Shaping a minibinder for a CENP-V/GFA domain

An arginine stands out on a strand of the target, a CENP-V/GFA domain-containing protein from Eurotiales, offering a positive charge beside aromatic side chains and open backbone. The starting binder, 66 residues long, pairs a short strand with that backbone and lays its second helix across nearby loops. All structures and outcomes described here are computed, not measured.

Target sequence: MSTSQKLQSALPYNGSCHCGFIQYVAVIPLPPVKALSPDQSMPSGARFYNCNCTTCRKMGYFHMRLPDAANQFFVLSPPDLESMSDYRCGSGHVQWLFCPKCGVRCFAAAGPWIKDEISRDLVDKAISPERFEGRERLSVWRMDPAVYLEMKTGYVSINALTIDQDQLHDQSLD

Starting binder: QLYVENHNFDLDGLTLDERDIEFKKLLKEAKERYEKEGSEESADRYQTVKYSLPDHKMIKNLHDAQ

Structure prediction before any mutation:
Amino acid sequence: MSTSQKLQSALPYNGSCHCGFIQYVAVIPLPPVKALSPDQSMPSGARFYNCNCTTCRKMGYFHMRLPDAANQFFVLSPPDLESMSDYRCGSGHVQWLFCPKCGVRCFAAAGPWIKDEISRDLVDKAISPERFEGRERLSVWRMDPAVYLEMKTGYVSINALTIDQDQLHDQSLD
Amino acid sequence: QLYVENHNFDLDGLTLDERDIEFKKLLKEAKERYEKEGSEESADRYQTVKYSLPDHKMIKNLHDAQ
Repeated sequence: MSTSQKLQSALPYNGSCHCGFIQYVAVIPLPPVKALSPDQSMPSGARFYNCNCTTCRKMGYFHMRLPDAANQFFVLSPPDLESMSDYRCGSGHVQWLFCPKCGVRCFAAAGPWIKDEISRDLVDKAISPERFEGRERLSVWRMDPAVYLEMKTGYVSINALTIDQDQLHDQSLD
Repeated sequence: QLYVENHNFDLDGLTLDERDIEFKKLLKEAKERYEKEGSEESADRYQTVKYSLPDHKMIKNLHDAQ
């Protein structure tokens, strides 16, 4: 007798602020992790959470955490990260990044940022085709995998409210 | 359906060192509660605390490298 088993798949999703100044891609393993036993030490899929701290409540965050953000999170726009507004509080290590034009809070991150290129094939065809205009590779900012994964240094949390809803599957972010 | 955690940590205003102390306390309490009660609620709390600890460690690693 076979047990019904949800297949976990990691698909690319586009996210943005309201005016389009900030644009990113997240490769999201779904369905999200819910461990039935707390003996699991690390999540293998996306995690979603609400936080009731005053920072998160006032910013309007619905947090999404990726299990491998260095390979699953890419900022396509703006081309200069310092063009985003950067709010810091507490110890000052986390950048709460938002659009300077429309004010939308897109993600929170703490270094190690690097500039890189990704293949067009990584990005779902549901993204506006004119953005690529014949290019096969896109310039992005991402977490340095050597530092993020191997040295276990850094932080990424994405505001899931900024994921573009017209790309969502029935099993994803309704 | 989307599984959503609720993070009700009282960490506002704490330094990184104070957060480490508080997280160790929260983890011990959540583990002990789960071992005692074995309920779905206590398991959810233990998992939530356990998965949040690596985030704080990664930020502290960044701090310590500077």

Each step mutates the current lead, the best binder so far. Positions under mutation always belong to the binder, and their partners to the target.

Step 1 is p.Glu5Val + p.Leu62Ser. Glu5, on the strand, forms a salt bridge with target Arg47, while Leu62, on the second helix, rests against target Ala110 and Thr153. The pair is predicted to impair binding. No reliable pose emerges, and losing either the charge or the nonpolar bulk could be responsible.

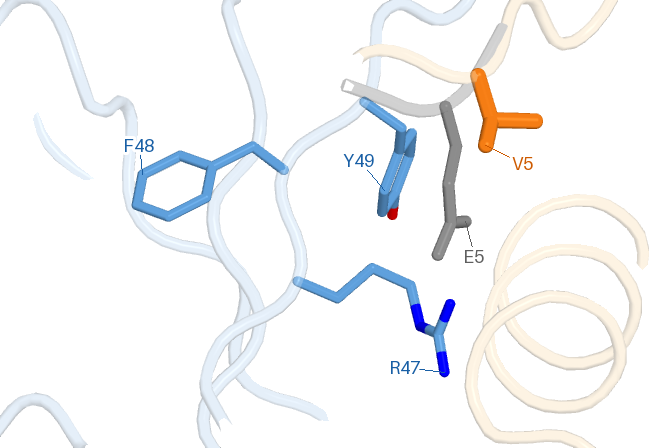
Mutation p.Glu5Val beside target Arg47, Phe48 and Tyr49, with the old side chain gray, the new one orange and target residues blue. These views use one predicted model apiece and draw its polar contacts as dashes; some don't hold up in repeat predictions, and the text doesn't count them.

Step 2, p.Val4Ile, enlarges a loop residue nestled against target Phe48, Tyr49 and Phe62. It is predicted to destabilize the complex. The binder's placement becomes uncertain; perhaps this aromatic patch lacks room for another carbon.

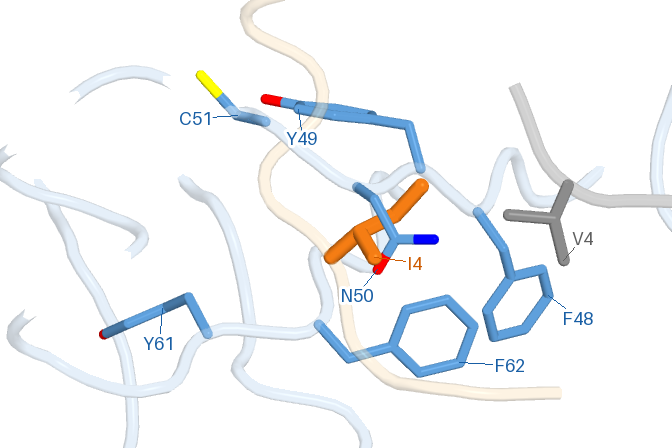
Mutation p.Val4Ile overlaid on the earlier pose, near target Phe48, Tyr49 and Phe62.

In step 3, p.Asp12Asn + p.Asp55Tyr replaces two acids. Asp12, in a loop, hydrogen-bonds to target Thr54, and Asp55, on the second helix, pairs with target Arg65. The change is predicted to impair binding and leaves no dependable pose. The lost salt bridge is one plausible cause.

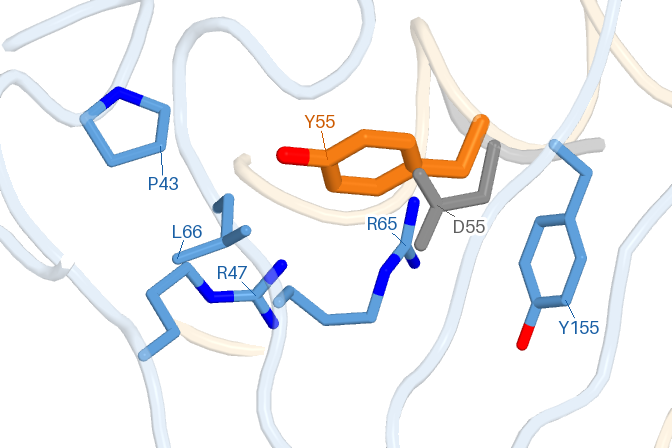
Mutation p.Asp55Tyr overlaid on the earlier pose, near target Arg47, Arg65 and Tyr155.

Step 4, p.Met58Arg, alters a second-helix residue lying against target Tyr148 and the loop from Lys152 to Gly154. It is predicted to improve binding and is carried forward. Arg58 keeps most of that packing and hydrogen-bonds to the backbone of target Tyr148, Thr153 and Gly154. Its long stem probably substitutes for methionine while its tip satisfies exposed carbonyls.

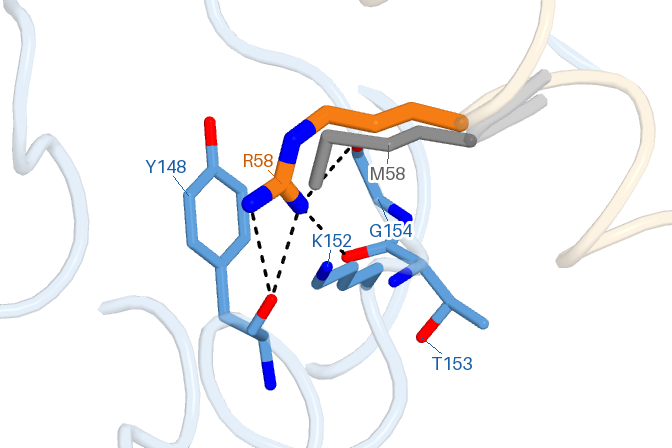
Mutation p.Met58Arg beside target Tyr148, Lys152, Thr153 and Gly154.

Step 5 is p.Leu16Asp + p.Arg58Gln. Leu16, on the first helix, touches target Ser91, and Arg58 holds the backbone just described. Together they are predicted to impair binding severely, with no trustworthy pose. Glutamine may fall short of the carbonyls, or aspartate may be costly to bury.

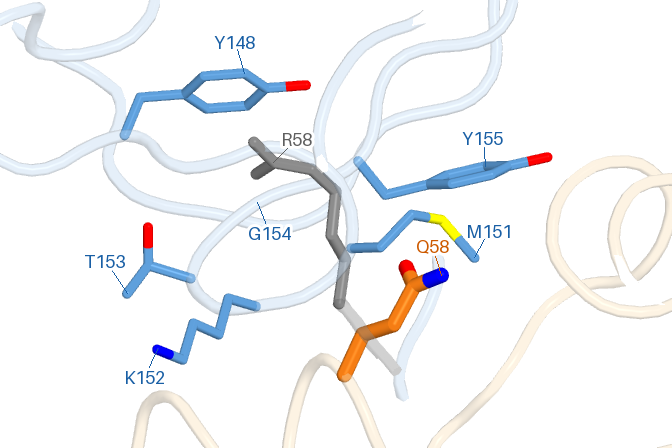
Mutation p.Arg58Gln beside target Tyr148 and Met151 through Tyr155.

Step 6, p.Asp44His + p.His63Val, changes the second helix where Asp44 forms a salt bridge with target Lys34 and His63 hydrogen-bonds to target His93. This is predicted to destabilize the complex greatly. The new contacts cannot be read, though either lost polar interaction might contribute.

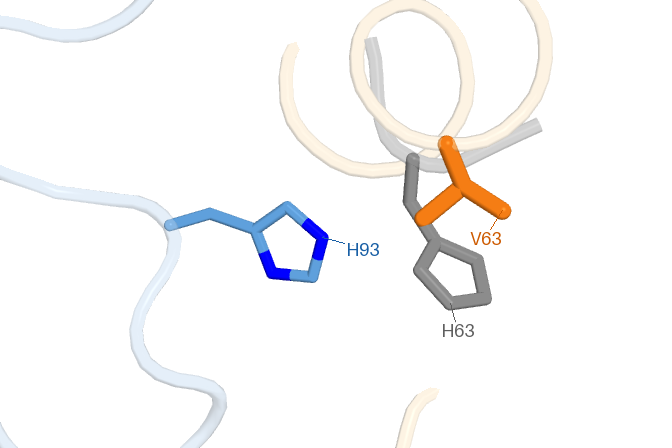
Mutation p.His63Val overlaid on the earlier pose, near target His93.

In step 7, p.Glu40Lys reverses the charge of another second-helix partner of target Lys34. The reversal is predicted to impair binding sharply. The binder finds no settled position, possibly because it gives up an attraction to that lysine and adds a repulsion.

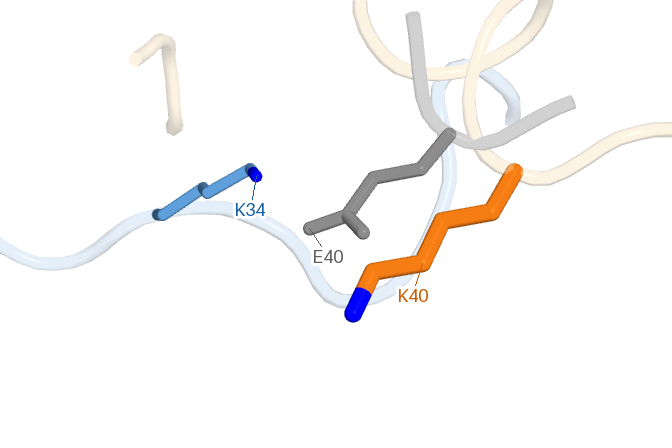
Mutation p.Glu40Lys overlaid on the earlier pose, near target Lys34.

Step 8, p.Glu5Tyr + p.Arg58Pro, replaces the acid facing target Arg47 and the arginine beside target Gly154. The combination is predicted to destabilize the complex greatly, and its geometry is uncertain. Either mutation could explain this: tyrosine lacks the charge, and proline donates no hydrogen bonds and tends to break helices.

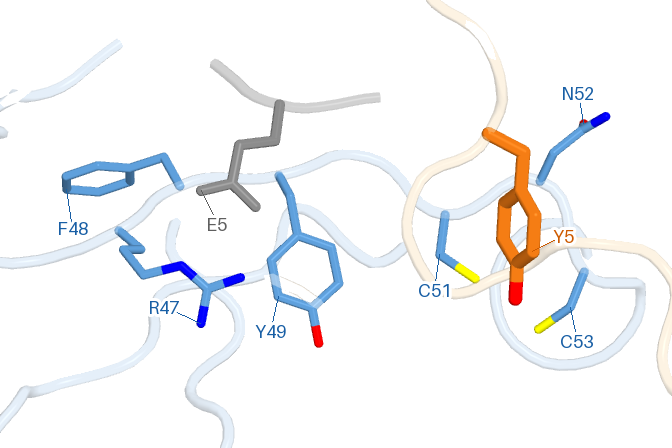
Mutation p.Glu5Tyr overlaid on the earlier pose, near target Arg47, Phe48 and Tyr49.

Step 9 is p.Asn6Ser + p.Arg58Leu. Asn6, on the strand, only grazes target Asn50, whereas Arg58 bonds to target Tyr148, Thr153 and Gly154. The pair is predicted to impair binding severely, leaving no credible pose. Leucine's inability to make side-chain hydrogen bonds is a likely factor, although serine may share the blame.

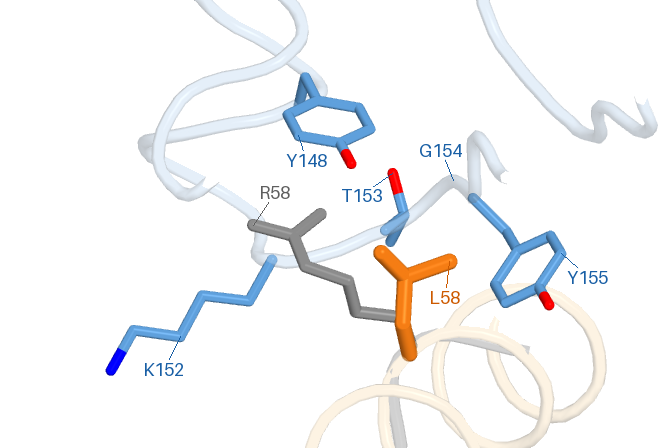
Mutation p.Arg58Leu overlaid on the earlier pose, near target Tyr148 and Lys152 through Tyr155.

Step 10 is p.Tyr51Trp + p.His63Glu. Tyr51, midway along the second helix, meets target Met42, Pro43 and Arg47 and bonds to the Ala35 backbone; His63 bonds to target His93. These mutations are predicted to stabilize the complex, and both enter the current lead. Trp51 trades the Ala35 bond for packing, and Glu63 touches His93 without bonding. The broader ring may fill the space better, but its effect is not isolated.

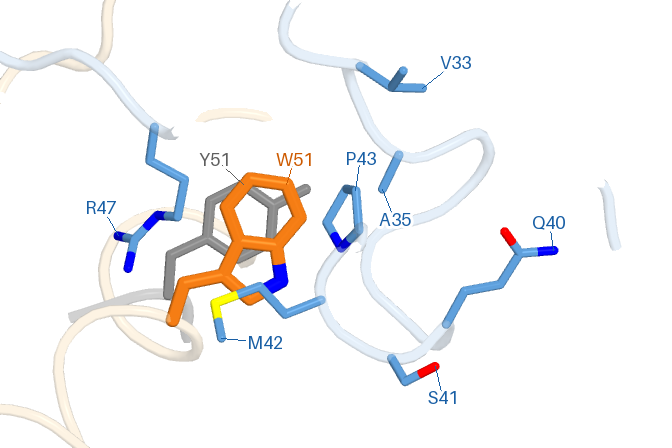
Mutation p.Tyr51Trp among target Ala35, Met42, Pro43 and Arg47.

Step 11, p.Trp51Tyr + p.Arg58Met, restores two starting residues, removing the indole against target Ala35 and the arginine bonded to target Tyr148 and Gly154. The reversion is predicted to impair binding. Tyr51 lacks the Ala35 contact, and Met58 keeps only packing and a main-chain bond, which suggests that the larger side chains do useful work.

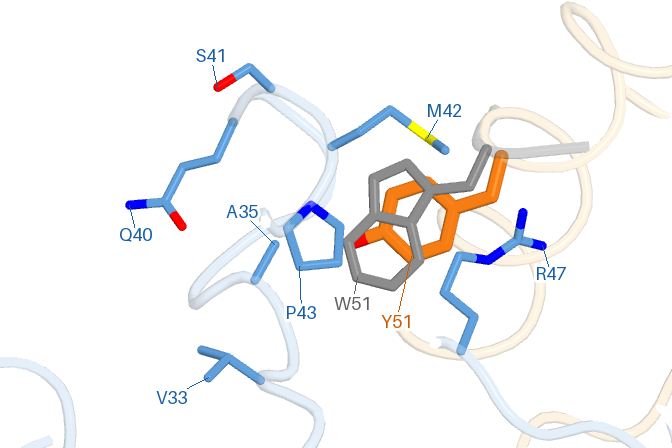
Mutation p.Trp51Tyr among target Ala35, Met42, Pro43 and Arg47.

In step 12, p.Asn61Asp charges a residue late in the second helix that hydrogen-bonds to the backbone of target Lys152. It is predicted to destabilize the complex. Asp61 loses that bond and merely brushes target Thr153, probably because a carboxylate, unlike an amide, has no hydrogen to offer a carbonyl.

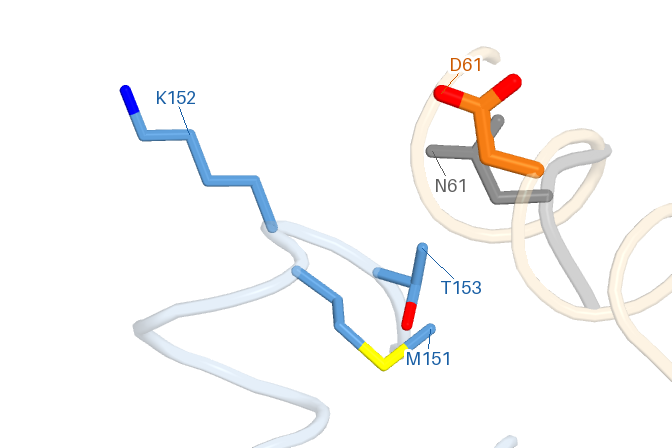
Mutation p.Asn61Asp beside target Met151, Lys152 and Thr153.

Step 13, p.Glu40Met, puts a neutral side chain in place of the acid paired with target Lys34. This is predicted to impair binding greatly, with no clear pose. Since lysine also fares badly here, loss of the acid seems a better explanation than repulsion alone.

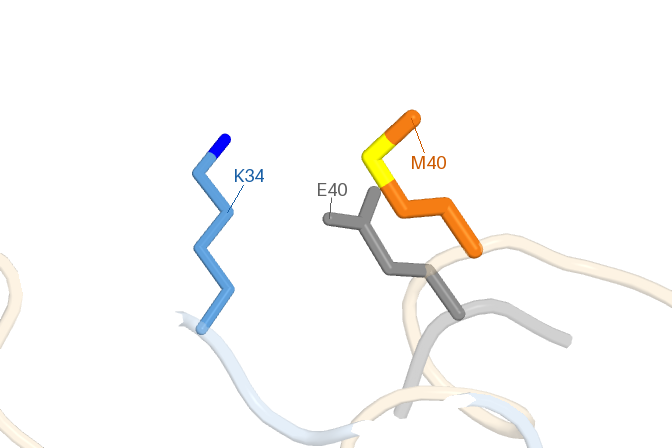
Mutation p.Glu40Met beside target Lys34.

Step 14 is p.His7Asn + p.Arg58Met. His7, on the strand, lies against target Tyr49 and Cys51, while Arg58 bonds to target Tyr148 and Gly154. The pair is predicted to destabilize the complex severely, and the binder cannot be placed reliably. Methionine allows a defined pose in other designs, so losing the histidine ring probably adds to the damage.

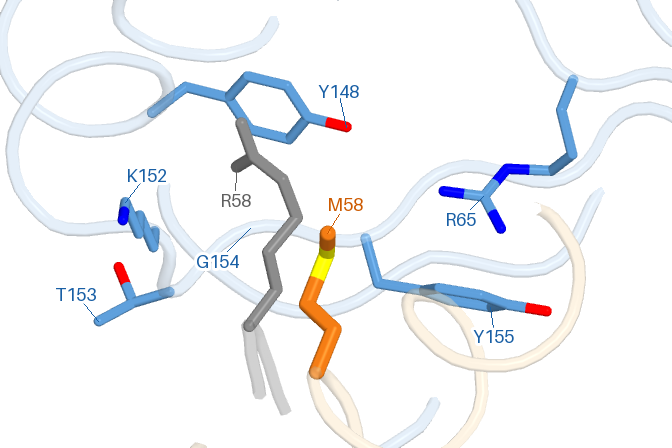
Mutation p.Arg58Met beside target Arg65, Tyr148 and Lys152 through Tyr155.

Step 15, p.Asp44Glu + p.Pro54Phe, changes two second-helix residues. In the current lead, Asp44 scarcely reaches target Lys34 and Pro54 has no consistent partner. The pair is predicted to improve binding greatly, and both mutations are kept. Phe54 rests on target Met42, Glu44 gains packing and a main-chain bond with target Ala35, and binder Tyr3 and Glu5 also engage that alanine. Removing proline may let the helix seat better, though neither mutation is tested alone. Binder Glu40 loses its salt bridge, so that interaction appears dispensable in this arrangement.

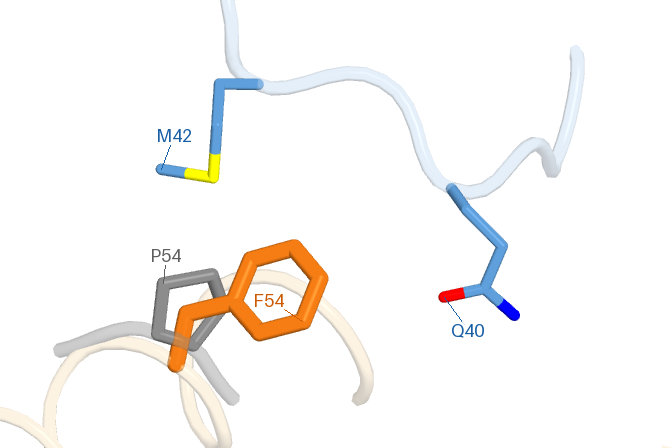
Mutation p.Pro54Phe beside target Gln40 and Met42.

In step 16, p.Tyr34Leu removes a first-helix ring that leans on target Pro38. It is predicted to destabilize the complex greatly. Leu34 makes no lasting contact, and some binder contacts with target Ala35 and Leu36 disappear, even as salt bridges to target Lys34 return. Aromatic rings pack well against proline, and this one may steady the whole loop.

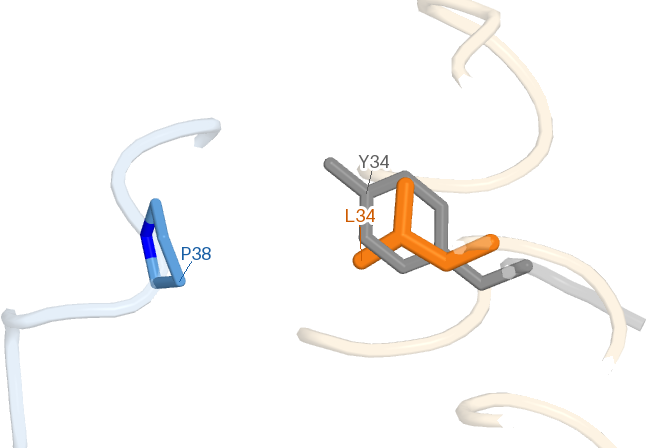
Mutation p.Tyr34Leu beside target Pro38.

Step 17 is p.Arg58Val + p.Leu62Phe. Arg58 bonds to target Tyr148, Thr153 and Gly154, and Leu62 touches target His93, Ala110 and Thr153. The change is predicted to impair binding. Val58 loses the side-chain bonds and all contact with Tyr148, while Phe62 leaves His93 and reaches target Gly111 and Pro112. The added packing apparently does not repay the losses.

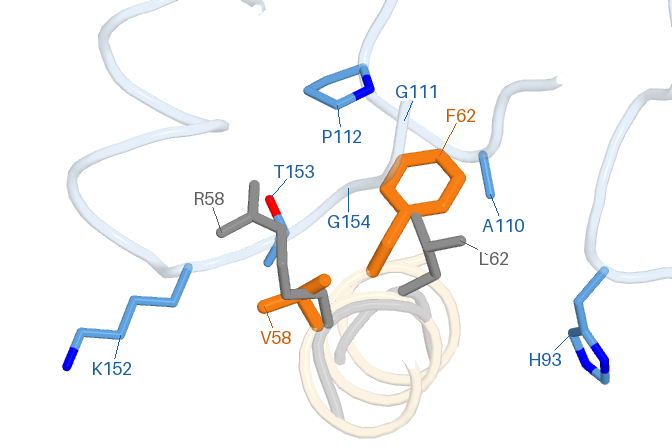
Mutations p.Arg58Val + p.Leu62Phe among target His93, Ala110 through Pro112 and Lys152 through Gly154.

The best design overall comes from step 15. It carries p.Asp44Glu + p.Tyr51Trp + p.Pro54Phe + p.Met58Arg + p.His63Glu, a set predicted to improve binding greatly over the start, with a confidently modelled interface.

Final binder: QLYVENHNFDLDGLTLDERDIEFKKLLKEAKERYEKEGSEESAERYQTVKWSLFDHKRIKNLEDAQ

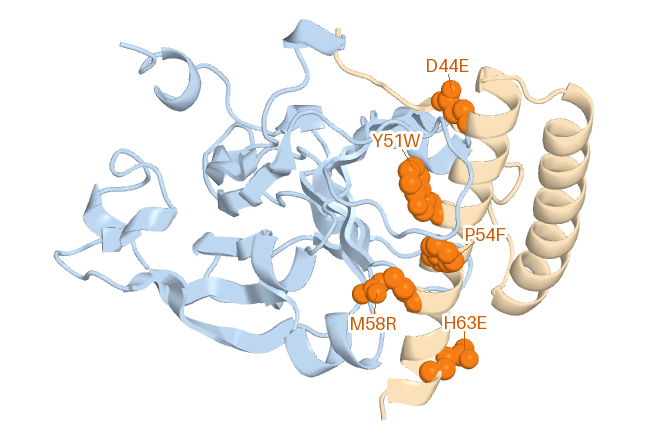
The final complex, with the target pale blue, the binder pale orange and side chains that differ from the start as orange spheres.

The predictions favor a binder whose strand pairs with the target backbone from Phe48 to Asn52, with valine at position 4 against the aromatic patch, an acid at 5 facing target Arg47, and histidine at 7. Along the target loop from Ala35 to Pro43, they favor aromatic side chains: binder Tyr34, Trp51 and Phe54. The target backbone around Lys152 to Gly154 suits hydrogen-bond donors, namely binder Arg58 and Asn61, while nearby an acid at 55 meets target Arg65 and leucine at 62 meets target Ala110. Single mutations support the choices at 4, 34, 58 and 61; the others rest on paired changes.

The predictions argue against enlarging binder position 4, removing the ring at 34, shortening 58 or placing an acid at 61. They also favor keeping glutamate at 40, at least while it pairs with target Lys34, although salt bridges to that lysine do not appear to make up for lost packing on the loop.